# Editing a minibinder against an HU family DNA-binding protein

The target is an HU family DNA-binding protein from *Sulfobacillus thermosulfidooxidans*.

Target sequence: MYKSDLIRQISDDTLFTLKDTQEIVEAFLNTVTTALAAGEPIHLIGFGTFTTKTLSGRTVRLPDGRSLVLSARTRPVFRPSKSLCAMVDHRG

Starting binder: MSKELRKLKKLLLKLFKRAMKRAKREGASKEEKERAAEFVLTVMGMLAPDDEEFKKEVDEIMKEN

All structures and effects on binding described here were predicted by computation, and none was measured.

## 1. Binder F39->W

With F39->W, the modelled interaction got stronger than in the starting design. On the binder's second helix, tryptophan lay against target I10, T14 and F16, as phenylalanine had, and its larger ring may have covered that patch more fully. Binder A19 and M20 also gained contact with target L15, while binder A28 lost it. This mutant became the best design so far.

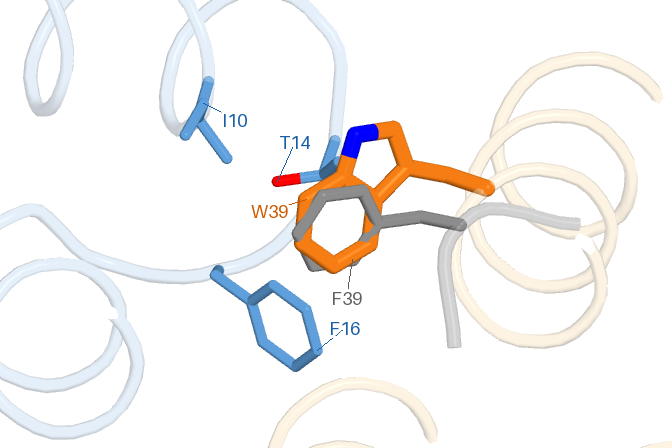
F39->W beside target I10, T14 and F16, with the old side chain gray, the new one orange and target residues blue. In every panel, a dashed line is a polar contact in that particular model; the description keeps to bonds found in a majority of the models.

## 2. Binder M20->S

M20->S gave a poorer predicted binder than the best design so far. Methionine, on the first helix, had rested against target L15, whereas serine made no lasting contact. A short polar side chain probably could not replace that nonpolar surface.

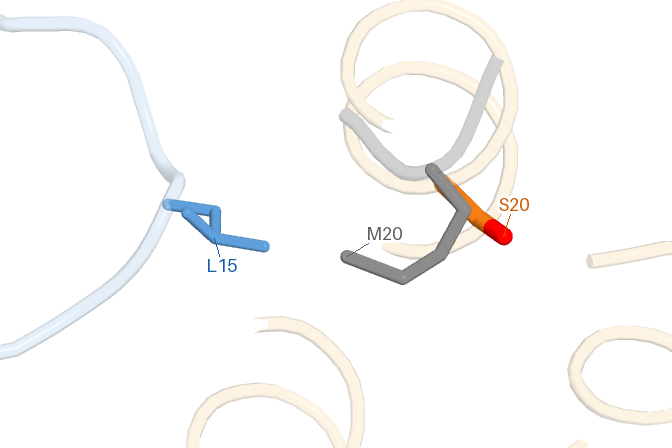
M20->S with target L15.

## 3. Binder M46->L

M46->L was predicted to destabilize the complex. Methionine, on the second helix, had leaned on target L44 and formed a backbone-to-backbone hydrogen bond with target I45. Leucine only grazed target H43, L44 and I45, and the bond disappeared. Its branched shape may have kept the backbones apart.

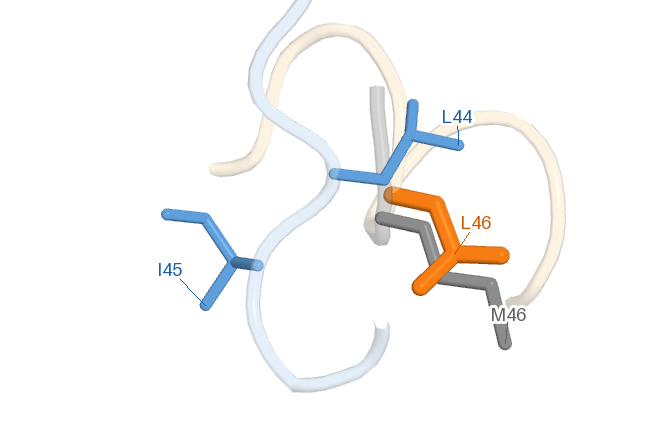
M46->L with target L44 and I45.

## 4. Binder A23->E

A23->E left predicted binding about the same. Glutamate reached from the first helix to target L15, which alanine had only brushed, but binder W39 lost contact with target F16. The changes may have offset each other, and the edit was not kept.

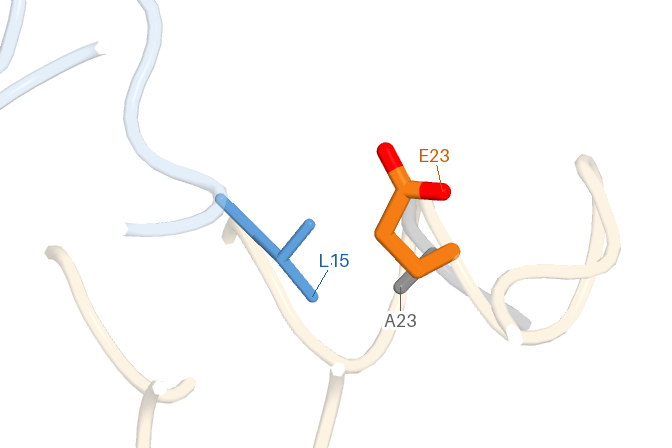
A23->E with target L15.

## 5. Binder L47->F

The L47->F mutant was predicted to bind worse. Leucine, on the second helix, had contacted target L44, and phenylalanine extended this to target F28 and I42. An aromatic ring would seem to suit such nonpolar neighbours, so the contacts do not explain the loss.

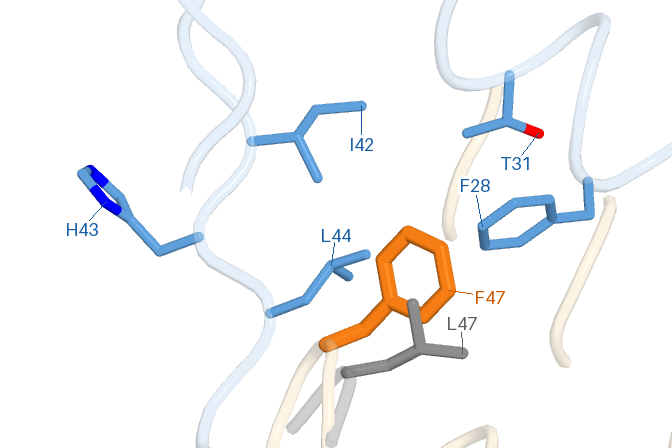
L47->F among target F28, T31, I42, H43 and L44.

## 6. Binder E4->R and L12->K

Together, E4->R and L12->K made the modelled interaction much weaker. Both lay on the first helix. Glutamate had touched target T31 and T34 and sat near the like-charged target E40. Arginine formed a salt bridge with E40, hydrogen-bonded to T34 and touched target A35.

At position 12, leucine had contacted target F16 and I24, and lysine kept only I24. A charge on this nonpolar patch may have outweighed the new polar bonds, though neither edit was tested alone.

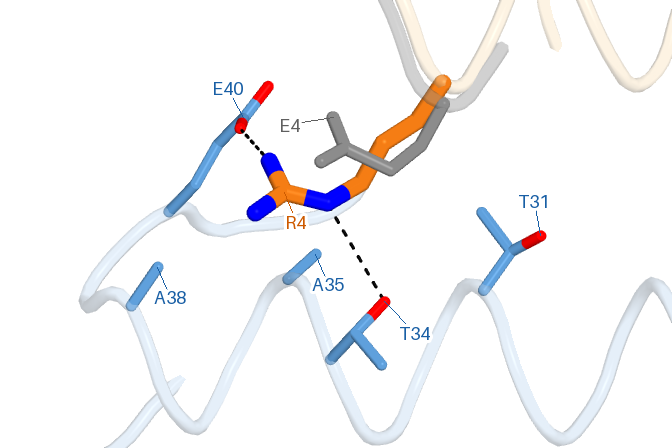
E4->R with target T31, T34, A35, A38 and E40.

## 7. Binder R35->Y

Predicted binding worsened with R35->Y. Tyrosine, on the second helix, settled against target D13, which arginine had scarcely reached. Losing a positive charge near that aspartate may have cost more than the closer contact gained.

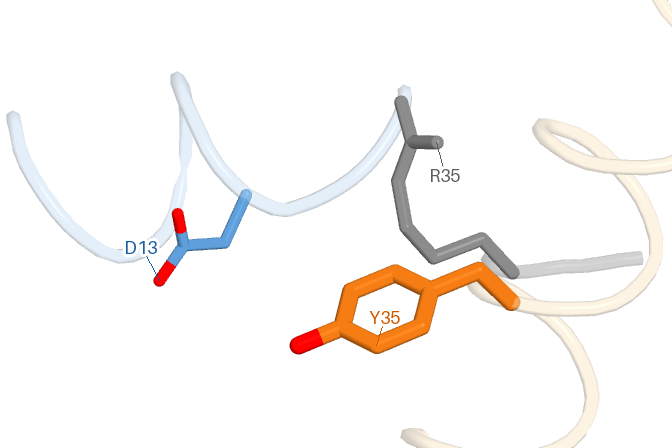
R35->Y with target D13.

## 8. Binder A23->I

A23->I produced a poorer predicted binder. Like glutamate before it, isoleucine reached target L15, but this time binder M20 lost its contact there. The branched side chain may have displaced a useful neighbour.

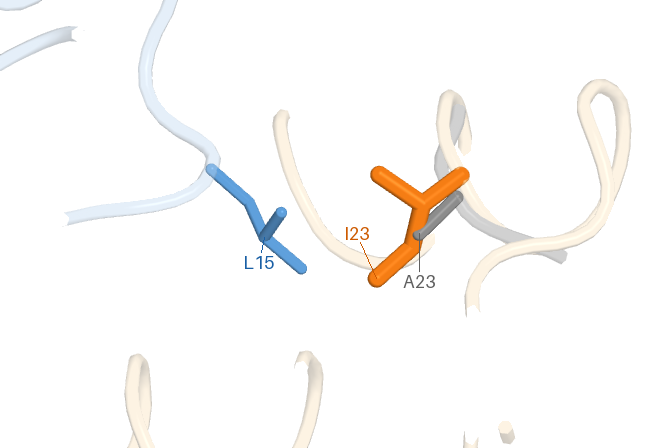
A23->I with target L15.

## 9. Binder A19->L

A19->L weakened the modelled interaction. Leucine, on the first helix, met target L15 and F16, just as alanine had. However, binder F16 lost contact with target F16, and binder M20 with target L15. This suggests that the extra bulk held the surrounding residues away.

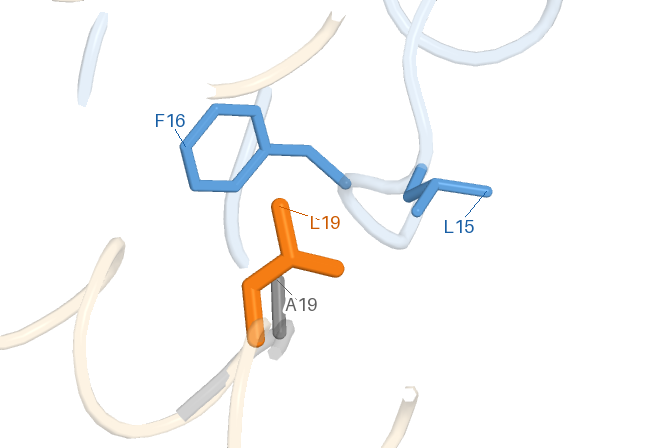
A19->L with target L15 and F16.

## 10. Binder E4->T and L11->V

The mutant carrying E4->T and L11->V was predicted to bind worse. Threonine escaped the like charge of target E40 and kept target T31, but lost T34. Valine, further along the first helix, kept target I24 but lost E23, which formed a salt bridge with binder K14. The shorter side chains may have covered too little surface, but their effects could not be separated.

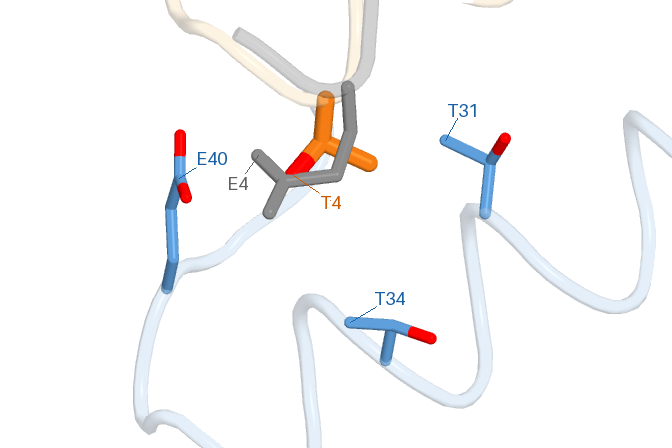
E4->T with target T31, T34 and E40.

## 11. Binder M20->F

M20->F was predicted to destabilize the complex. The ring only skimmed target L15, which also lost contact with binder E32 while gaining binder A23. Taken with the serine result, this suggests that methionine's flexible chain fitted here better than a small or a rigid replacement.

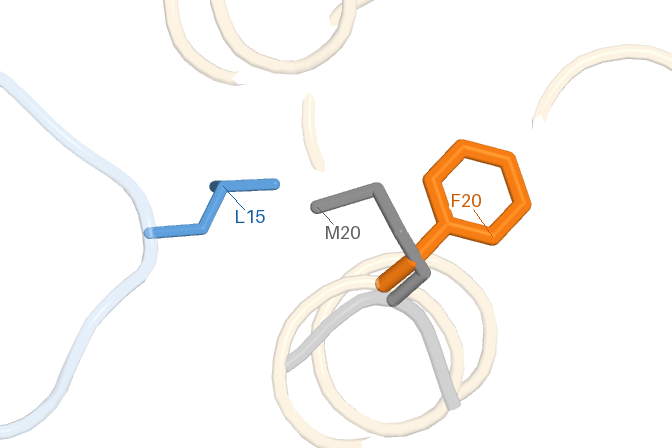
M20->F with target L15.

## 12. Binder E32->I

With E32->I, the design became a poorer predicted binder. Both side chains met target L15 from the second helix, so the contacts offer no explanation. Isoleucine may simply be less suited to a position that is probably partly exposed to water.

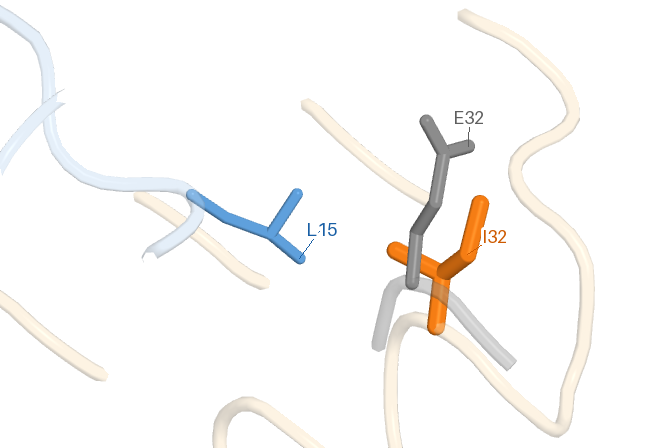
E32->I with target L15.

## 13. Binder E38->R and E52->K

E38->R and E52->K were together predicted to stabilize the complex. Neither position, on the second and third helices respectively, contacted the target consistently before or after. Elsewhere, binder R18 gained side-chain packing with target D20, binder A36 moved from target L15 to T14, binder A19 lost target L15, and binder W39 lost target F16.

The added positive charge may have suited acidic target residues such as D13, D20 and E23, or altered the binder's own helices. Neither edit could be credited alone, and both joined W39 in the best design so far.

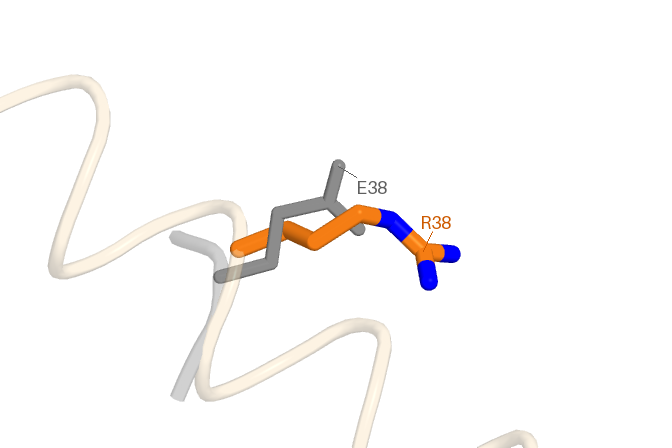
E38->R, with no target residue close enough to be drawn.

## 14. Binder L8->F and F16->L

Combining L8->F and F16->L made little difference to predicted binding. On the first helix, F8 kept leucine's contacts with target I24, A27 and F28, while L16 only brushed target F16. Binder W39 gained target F16 and I24, as binder L12 and L11 respectively lost them. The packing seemed to have been redistributed, and the pair was not kept.

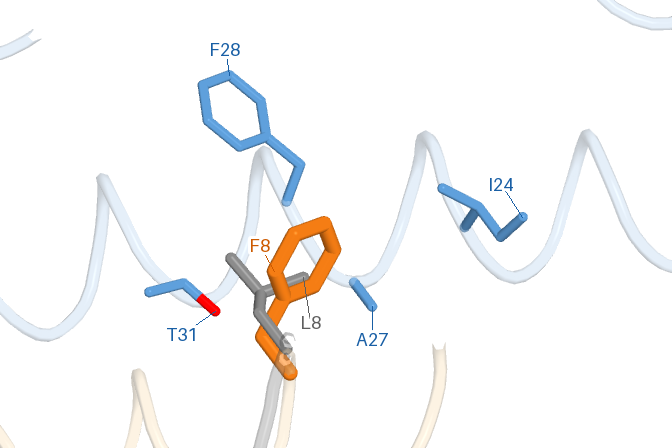
L8->F with target I24, A27, F28 and T31.

## 15. Binder E4->S and A23->L

The modelled interaction got weaker with E4->S and A23->L. Serine removed the like charge near target E40 but hardly reached target T31 or A35, and leucine found no stable partner. Binder L12 and L15 both lost target F16, although binder W39 gained it. Looser packing along the first helix was a plausible cause, for which either edit could have been responsible.

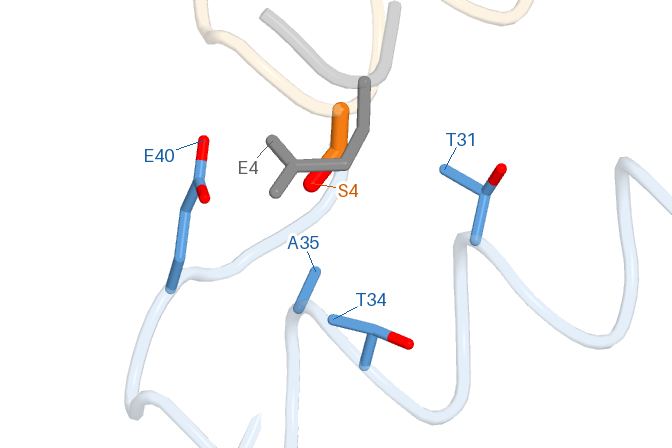
E4->S with target T31, T34, A35 and E40.

## 16. Binder M46->L

Made in the design that now carried R38 and K52, M46->L was again predicted to bind worse. Leucine made only glancing contact with target H43, L44, I45 and F47, and the backbone hydrogen bond to I45 was lost once more. The repeat supported the inference that methionine helps seat this end of the helix.

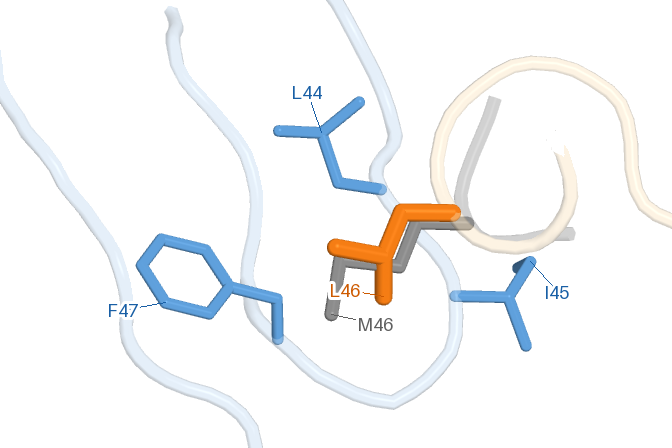
M46->L with target L44, I45 and F47.

## 17. Binder L11->K

L11->K yielded a poorer predicted binder. Lysine kept leucine's contacts with target E23 and I24, reached target A27 and formed a salt bridge with E23, while binder A36 lost target T14. An exposed salt bridge often adds little, and it may not have repaid the loss of leucine's nonpolar bulk beside I24.

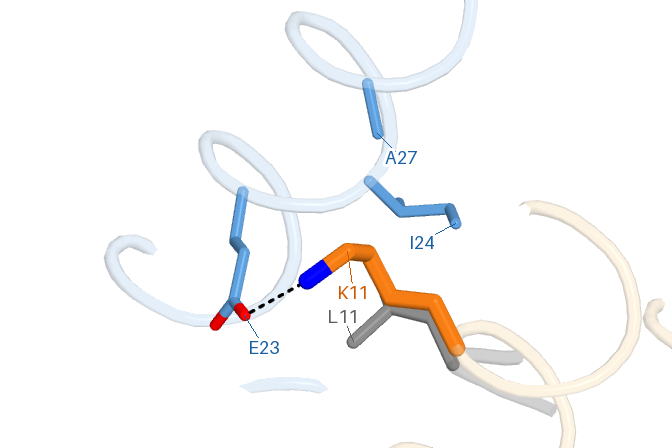
L11->K with target E23, I24 and A27.

## 18. Binder L11->A

L11->A was predicted to destabilize the complex. Alanine lost target E23 and scarcely reached I24, and binder L12 and F16 both lost target F16. Binder R18 gained a salt bridge with E23. Alongside the lysine and valine mutants, this suggested that position 11 needs both reach and nonpolar character.

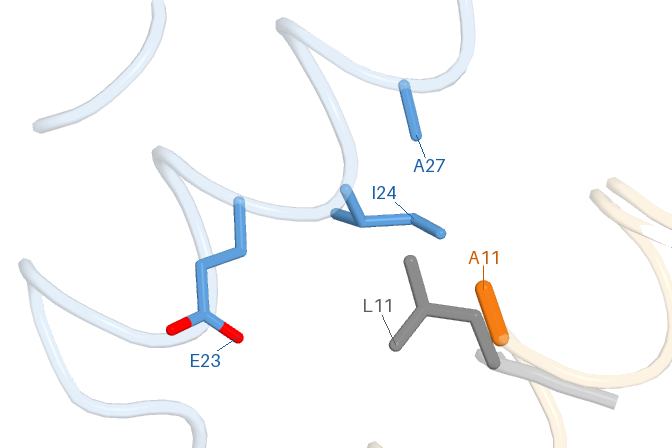
L11->A with target E23, I24 and A27.

## 19. Binder F16->H

F16->H gave a better predicted binder, and the edit was kept. Histidine only grazed target F16, which phenylalanine had rested against. Binder A19 and A36 regained target L15 and binder W39 reached target D13, while binder L47 and P49 lost target L44 and I45. The smaller, more polar ring may have let the helices settle differently, but the contacts give no clear explanation.

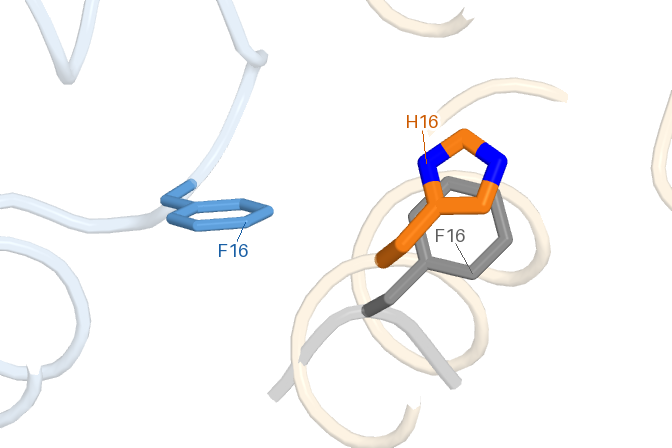
F16->H with target F16.

## What this target wants from a binder

The best design overall carried F16->H, E38->R, F39->W and E52->K. It was predicted to bind far better than the start, and its interface was modelled with confidence.

Final binder: MSKELRKLKKLLLKLHKRAMKRAKREGASKEEKERAARWVLTVMGMLAPDDKEFKKEVDEIMKEN

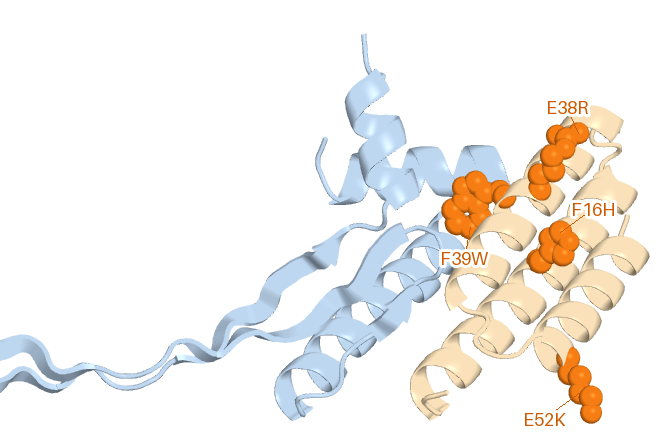
The final complex, with the target pale blue, the binder pale orange and side chains that differ from the start as orange spheres.

The predictions favor a largely nonpolar first-helix face, with binder L8, L11, L12 and L15 covering target F16, I24, A27 and F28. Leucine was the best side chain tried at position 11. At the edge, binder R18 supplies a salt bridge to target D20, and binder R22 a hydrogen bond to the backbone of target L15.

Around the loop holding target L15 and F16, they favor a small alanine at binder position 19, methionine at 20, histidine at 16 and glutamate at 32, with no gain from enlarging A23. On the second helix, they favor a large tryptophan at 39 against target I10, D13 and T14, methionine at 46 with its backbone bond to target I45, and leucine over phenylalanine at 47. R35 is worth keeping, as is the positive pair R38 and K52 outside the contact surface.

The predictions argue against shortening or charging the first helix's interface leucines, crowding target L15, and branching the side chain at binder position 46. Extra contacts and new salt bridges were not enough on their own to improve predicted binding.